# Mutations in a minibinder against the UPF0237 protein BWY94_01933

Target, the Actinomycetota UPF0237 protein BWY94_01933 (possibly one domain of it): MRTTVIVTALGPDSHGLLAQVATTVAEQNANVDDVSQTVSNGMFTMIMFVSFDQGETTIAELKDALEATGERIGLQIHVQHENIFKFMHRI

Starting minibinder: MSAREKLERIMDKLKSIYEEMVKKGASAEEIFDELLKVIEENAPDDPNEKKVLKTYLIQLIIKYLNQ

In silico complex, binder last:
């Protein structure tokens, strides 16, 4: 069964941020389905749609790995399942 | 004040309103609607600046849903 989650990241801009986040996703056996990133006034933002098979990883494992990456590279990273999708259409 | 400082000031305002609404028991939808209104009222028409603020808004809603 395939699950889709939203990954958001926010923090000071630096080189290689997107690459670090995407590498963590790949290491967790998940796929980056879509990415929207913006840099404004030295602030990096990213919203990433990530999918995975529940037999290959879990949302808890993905969340733990991405939050650890965020702490290492200076980004506030959050991972959320489907109950956020209704808000995503309105932004 | 720099553009970055103005952006951070708006983010601080969003967080303050969020905390007040959570304390009063507002729903996720009510919080989202109010914070989006604050973004539209306070952010300039720069779409990149609005995207930073809207990403922050989404992060606040995620925090609320995981309480």

The structures and effects on binding described here are a model's predictions, presumably sensible estimates, and none has been measured.

## Arginine in place of Glu29, glycine of Asp33, valine of Leu65, isoleucine of Asn66

Against the starting binder, the first template, the predicted effect is strongly negative. The mutant cannot be placed reliably on the target. It removes two helix 2 carboxylates that pair with target Lys86 and Arg90, and an amide that hydrogen-bonds to target Gln80; any of these losses may matter.

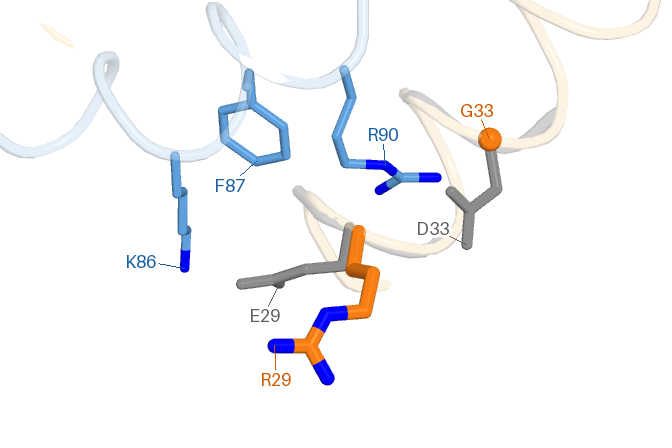
Arginine in place of Glu29 and glycine in place of Asp33, overlaid on the template's pose, with old side chains gray, new ones orange and target Lys86, Phe87 and Arg90 blue. Throughout, dashed lines are the polar contacts of just the one model drawn; some don't hold up in repeat predictions, and the text doesn't count them.

## Aspartate in place of Ala3, phenylalanine of Glu29, tyrosine of Glu49, leucine of Ile61

The predicted effect is again strongly negative, and no dependable binding mode emerges. Possible causes include losing Glu29's salt bridge to target Lys86 and reshaping Ile61, which lies against target Ile84 and Phe87.

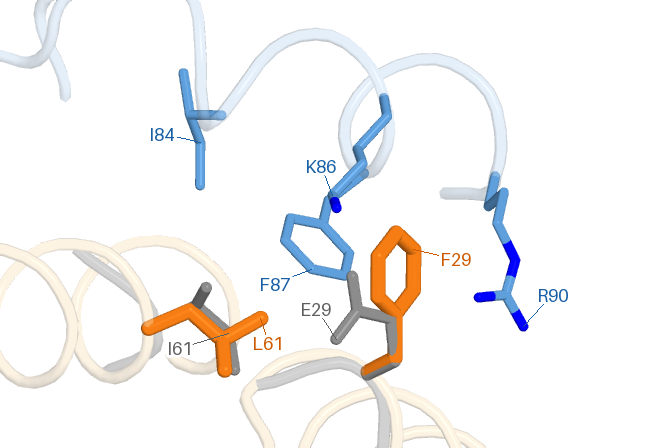
Phenylalanine in place of Glu29 and leucine in place of Ile61, overlaid near target Ile84, Lys86 and Phe87.

## Glycine in place of Ala3, valine of Thr55

This pair has a strongly positive predicted effect and becomes the template. In helix 3, valine exchanges threonine's hydroxyl for a methyl, keeping contact with target Thr45 and adding target Ile47. Gly3, like alanine, only grazes target Asn41. A better nonpolar match to the target's strand is the likelier explanation, although neither mutation is tested alone.

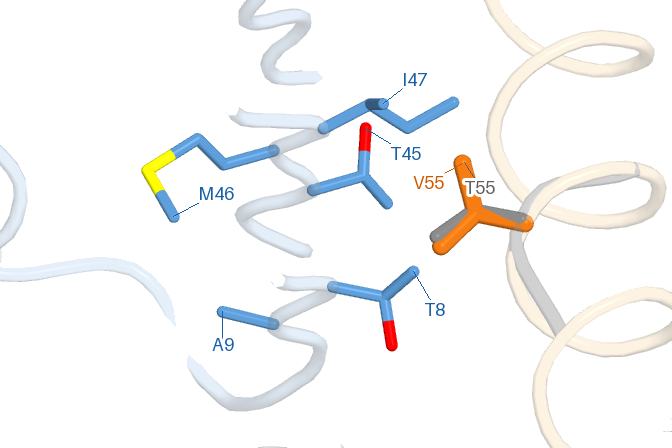
Valine in place of Thr55, beside target Thr45 and Ile47.

## Tryptophan in place of Asp33, glutamine of Glu49 and Lys51, serine of Val55

Here the predicted effect is strongly negative, with the binder's placement uncertain. Small, polar serine probably cannot cover target Thr45 and Ile47 as valine does, and tryptophan cannot reproduce Asp33's salt bridge to target Arg90.

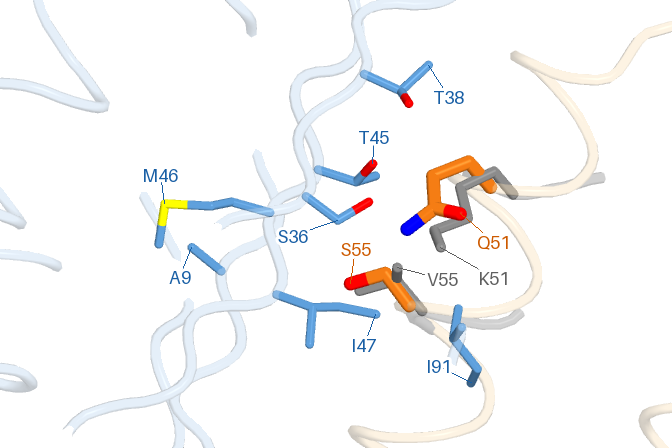
Serine in place of Val55 and glutamine in place of Lys51, near target Thr38, Thr45 and Ile47.

## Lysine in place of Arg4 and Asn48, methionine of Glu49, glutamate of Lys63

The predicted effect is positive, and all four mutations join the template. Whereas Lys63 has no stable partner, Glu63 rests against target His78 and hydrogen-bonds to it. Lys48 preserves contact with target Thr38. The new bond may help offset what is given up: position 4's contact with target Met43, and both Glu49's hydrogen bond and Leu7's packing with target Asn41.

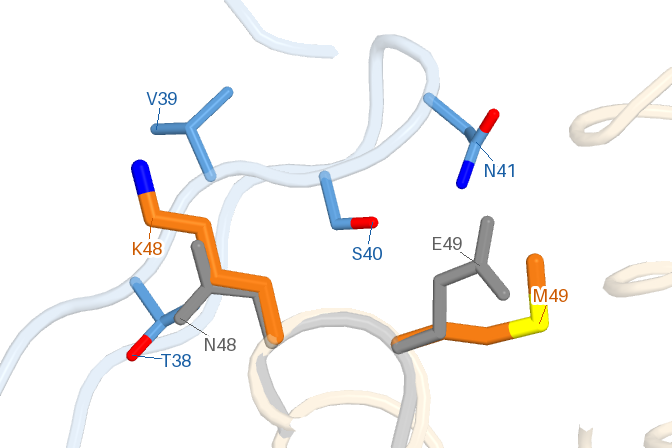
Lysine in place of Asn48 and methionine in place of Glu49, near target Thr38, Ser40 and Asn41.

## Tyrosine in place of Gly3, phenylalanine of Lys54, methionine of Ile58, serine of Leu65

A large negative effect is predicted. Ile58 nests among target Ile84, Phe87, Met88 and Ile91; methionine keeps only the last, turning to target Thr8, Ile47 and Phe85. Phe54 also moves to target Ile47, and Tyr3 bonds to target Ser40. The hydrophobic cluster seems to be rearranged into a poorer fit.

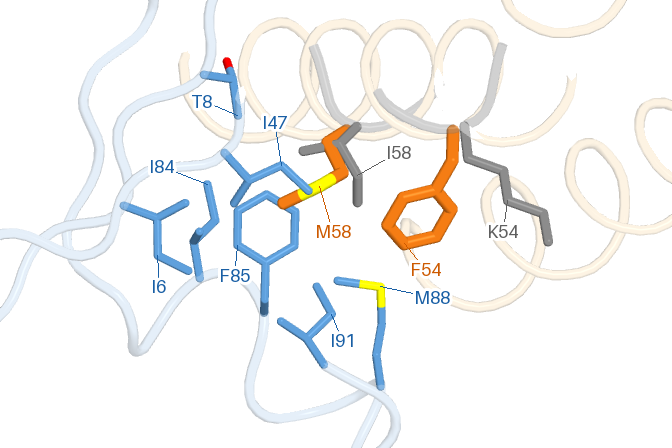
Methionine in place of Ile58 and phenylalanine in place of Lys54, among target Ile47, Phe85 and Ile91.

## Tryptophan in place of Met11, serine of Val52, leucine of Gln59, tyrosine of Leu65

This mutant's predicted effect is strongly negative, and its pose is unreliable. Leucine cannot make Gln59's hydrogen bonds to target Thr8, His78 and the Gln76 backbone. Serine also offers target Met43 and Thr45 less nonpolar surface than Val52, so both polar and hydrophobic recognition may suffer.

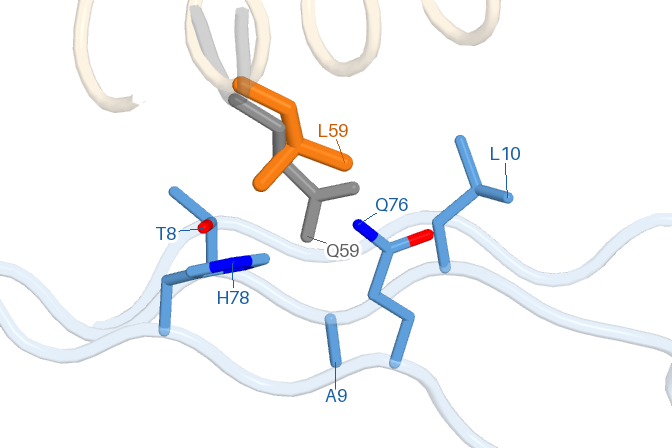
Leucine in place of Gln59, near target Thr8, Gln76 and His78.

## Leucine in place of Met49 and Glu63, arginine of Lys51, glutamate of Ile62

The predicted effect is negative. Glu62 takes over the hydrogen bond to target His78 and Arg51 adds one to target Ser36, but position 62 leaves target Ile84 and Asn66 releases target Gln80. A carboxylate may be better tolerated at 63 than at 62, where it displaces hydrophobic packing.

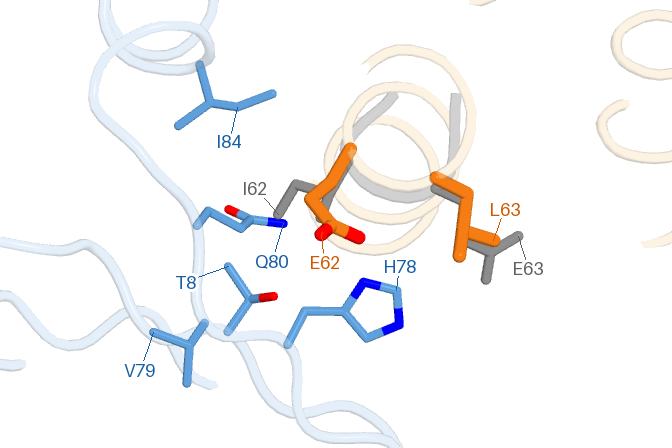
Glutamate in place of Ile62 and leucine in place of Glu63, near target His78, Gln80 and Ile84.

## Valine in place of Gly3, glutamine of Leu7 and Lys51, tyrosine of Glu63

Together these have a strongly negative predicted effect. Gln7 trades leucine's contact with target Met43 for hydrogen bonds to target Ser40 and Asn41, while Tyr63 disengages from target His78. The new bonds may repay little because polar groups must shed water to form them.

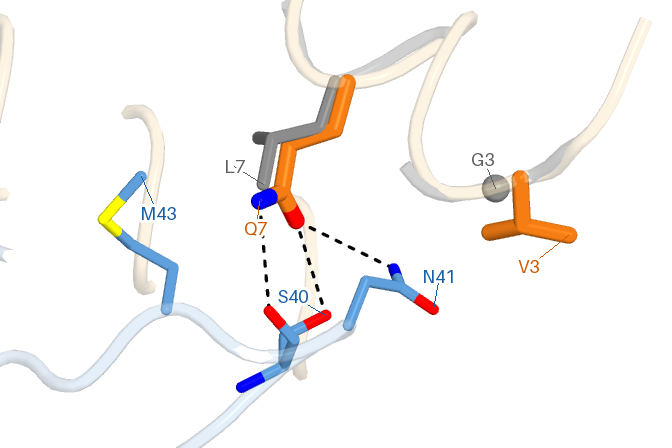
Glutamine in place of Leu7 and valine in place of Gly3, near target Ser40, Asn41 and Met43.

## Histidine in place of Gly3, aspartate of Leu36

The predicted effect is large and negative. His3 settles against target Asn41, and position 36 loses only a glancing contact with target Arg90, so the contacts explain little. A charge replacing leucine could instead disturb the binder's own helical packing.

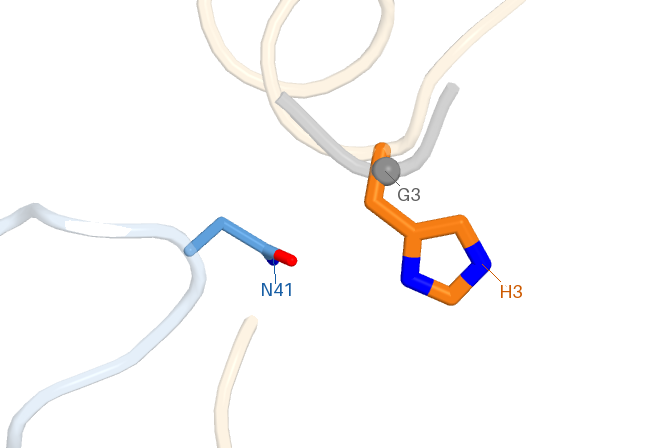
Histidine in place of Gly3, beside target Asn41.

## Asparagine in place of Lys4 and Met49, glutamate of Asp33, tyrosine of Lys54

Again the predicted effect is strongly negative, and the contacts do not show why. Glu33 retains the salt bridge to target Arg90, Tyr54 still meets target Ile91, and the asparagines add hydrogen bonds around target Ser40 and Asn41.

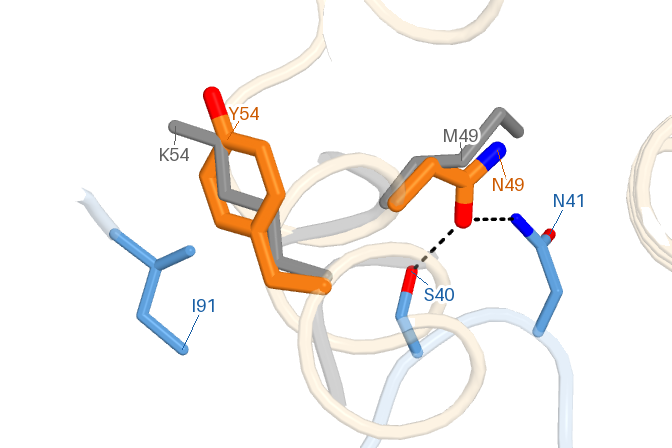
Asparagine in place of Met49 and tyrosine in place of Lys54, with target Ser40, Asn41 and Ile91.

## Tyrosine in place of Gly3, lysine of Gln59, leucine of Ile61, serine of Ile62

A strongly negative effect is predicted. Lys59 still touches target His78 but loses glutamine's hydrogen bonds, perhaps because an amide both donates and accepts whereas lysine only donates. Ser62 replaces packing with bonds to target Gln80 and the His81 backbone. Binder residues Val55, Tyr56 and Ile58 also lose contacts, suggesting that helix 3 sits less snugly.

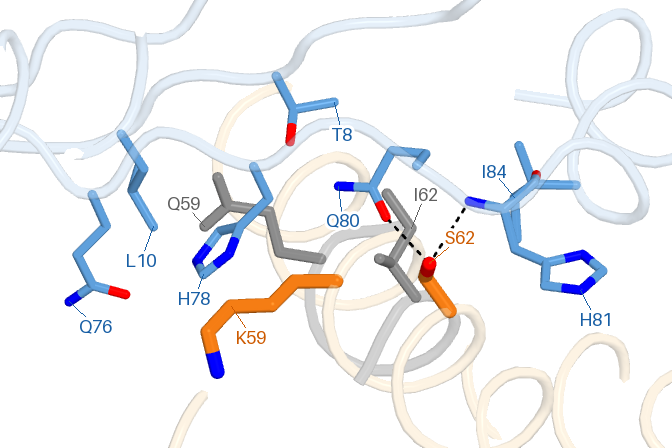
Lysine in place of Gln59 and serine in place of Ile62, near target His78, Gln80 and His81.

## Aspartate in place of Glu29, asparagine of Asp33, glutamate of Leu36, isoleucine of Lys54

For this set the predicted effect is strongly negative. Shorter Asp29 and neutral Asn33 lose the salt bridges to target Lys86 and Arg90. Glu36 forms its own bridge to that arginine, apparently too little compensation when the binder's Phe32, Ile58 and Ile61 also lose packing on the target helix.

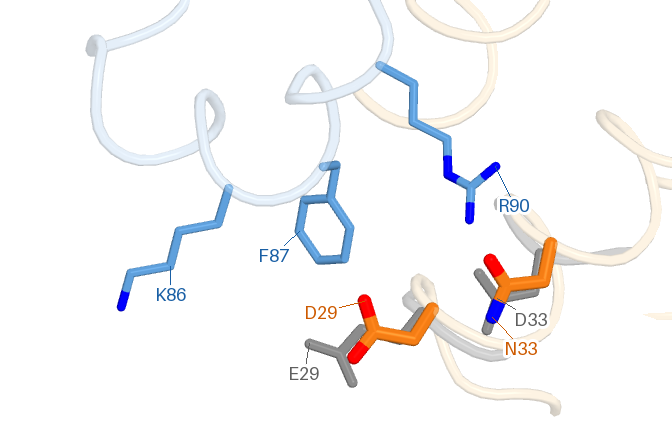
Aspartate in place of Glu29 and asparagine in place of Asp33, near target Lys86, Phe87 and Arg90.

## Tyrosine in place of Glu8, glutamate of Lys37, aspartate of Lys48, leucine of Gln59

The predicted effect is negative by a wide margin. Leu59 fits against target Thr8, Leu10 and His78 without hydrogen bonding, and Glu63 loses hold of that histidine. Although Tyr8 gains target Met43, added packing seems a poor substitute for the polar network.

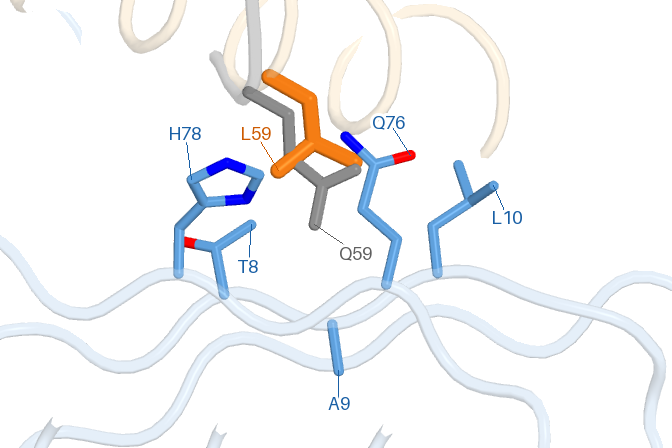
Leucine in place of Gln59, among target Thr8, Leu10 and His78.

## Glutamine in place of Phe32, leucine of Asp33, glycine of Lys48, valine of Ile62

This mutant has a negative predicted effect. Val62 keeps isoleucine's partners, so helix 2 is the likelier source. Phe32's ring lies against target Phe87, Arg90 and Ile91, whereas glutamine shifts to target Met88 and His89. Leu33 forms no salt bridge, and both Ile58 and Ile61 lose target Phe87.

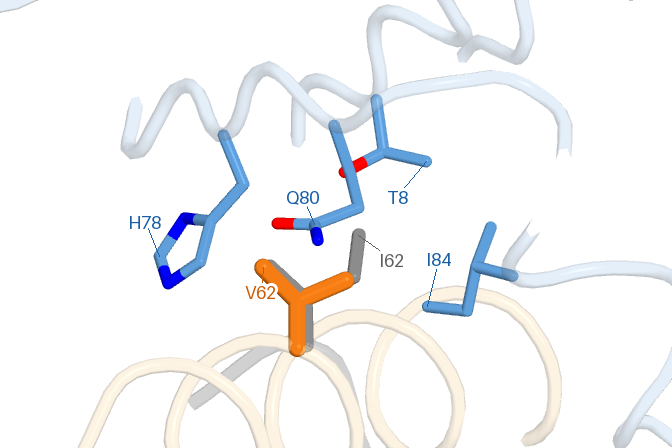
Valine in place of Ile62, beside target His78, Gln80 and Ile84.

## Tyrosine in place of Met11, glutamine of Asp46

The effect is predicted to be negative. Met11 only brushes target Leu10, and neither Tyr11 nor either residue at loop position 46 steadily touches the target, leaving the result unexplained by the interface.

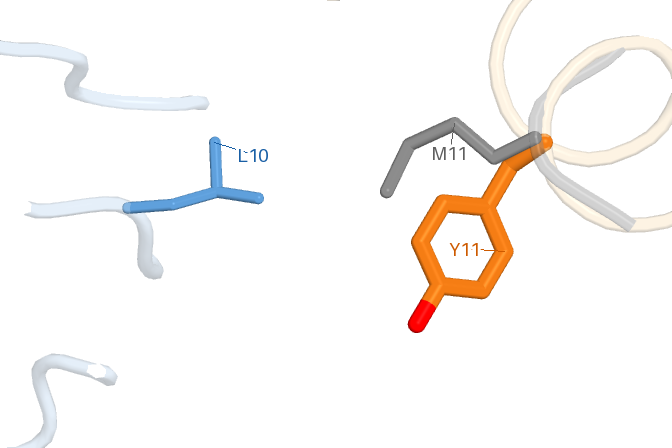
Tyrosine in place of Met11, with target Leu10.

## Histidine in place of Lys4, glutamine of Phe32, methionine of Val52, isoleucine of Val55

Overall, the predicted effect is negative. The larger side chains reach further, Met52 to target Thr38 and Ser40, and Ile55 to target Thr8. However, Gln32 forfeits the aromatic packing, and the binder's Lys51, Lys54 and Ile58 lose contacts. Ile58 parts from target Phe87 in both Gln32 mutants, suggesting that Phe32 helps organize this cluster.

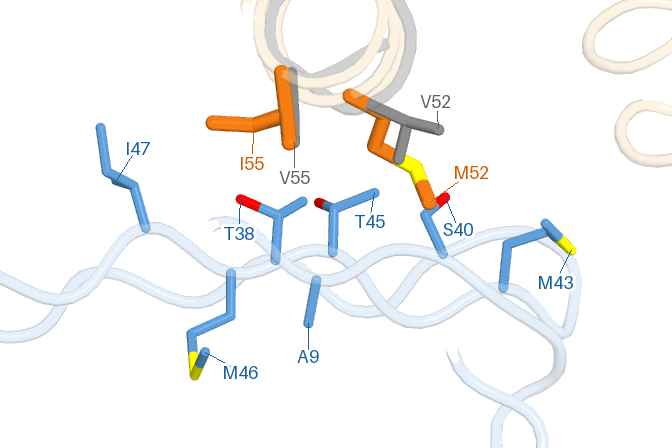
Isoleucine in place of Val55 and methionine in place of Val52, near target Met43, Thr45 and Ile47.

## Leucine in place of Phe32, arginine of Met49

These two give a strongly negative predicted effect. Leu32 retains target Phe87 and Arg90 but misses target Ile91, so hydrophobicity without the ring's reach may be insufficient. Arg49, which bonds to target Asn41, could also contribute, and Glu63 loses its packing against target His78.

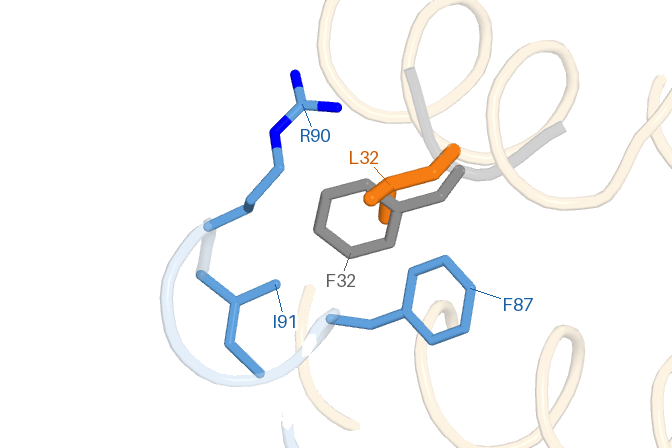
Leucine in place of Phe32, with target Phe87, Arg90 and Ile91.

## Threonine in place of Lys4, glutamate of Asp33, asparagine of Gln59, serine of Asn66

The predicted effect is strongly negative. Asn59, a methylene shorter than glutamine, bonds to target Thr8 but no longer to target His78 or the Gln76 backbone, suggesting that length matters alongside the amide. Glu63 also loses that histidine and Ser66 merely skims target Gln80, although Glu33 keeps its salt bridge.

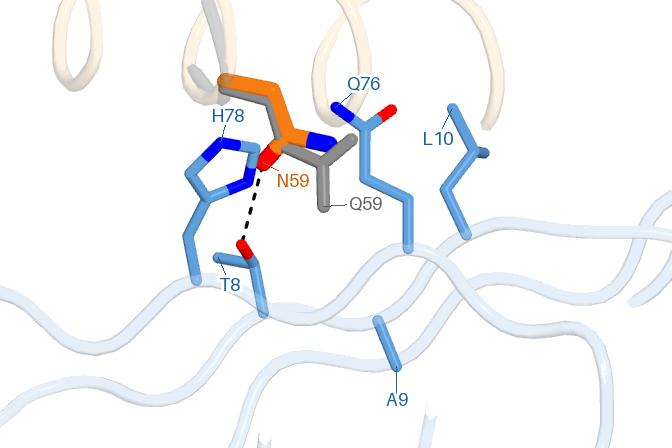
Asparagine in place of Gln59, near target Thr8, Gln76 and His78.

## The final design and what the target favors

The best design carries glycine in place of Ala3, lysine in place of Arg4 and Asn48, methionine in place of Glu49, valine in place of Thr55 and glutamate in place of Lys63. Relative to the start, the predicted effect is strongly positive, and the interface is modelled with confidence.

Final sequence: MSGKEKLERIMDKLKSIYEEMVKKGASAEEIFDELLKVIEENAPDDPKMKKVLKVYLIQLIIEYLNQ

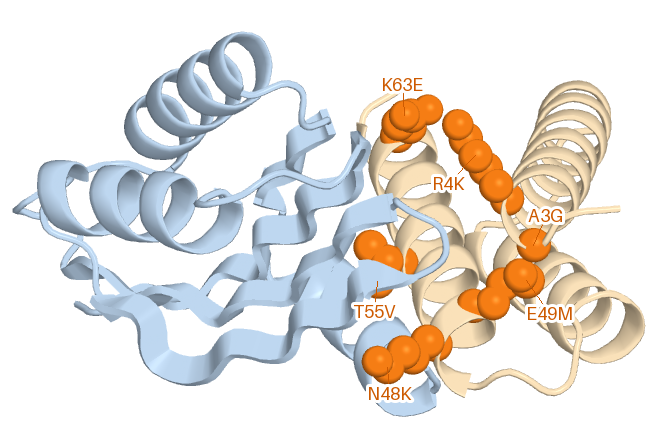
The final complex, with the target pale blue, the binder pale orange and the mutated side chains as orange spheres.

Because every mutant combines mutations, preferences at single positions are inferences. The predictions favor an interface carried by helix 3, with compact nonpolar Val52 and Val55 over the target strand bearing Met43, Thr45 and Ile47, and isoleucines at 58, 61 and 62 against the target helix around Ile84. Between them, position 59 is best served by glutamine, whose amide reaches target Thr8, His78 and the Gln76 backbone. Glu63 and Asn66 extend the hydrogen bonding at target His78 and Gln80.

On helix 2, the predictions favor aromatic Phe32 against target Phe87, Arg90 and Ile91, flanked by Glu29 and Asp33 as acidic partners for target Lys86 and Arg90.

They disfavor mutants that remove those charges, replace Phe32 or Gln59, or put polar side chains at binder positions 7, 36, 52, 55 or 62. Extra bulk at position 3 and added hydrogen bonds to target Ser40 and Asn41 appear only in mutants with negative predicted effects, and do not seem worth any loss of the central packing.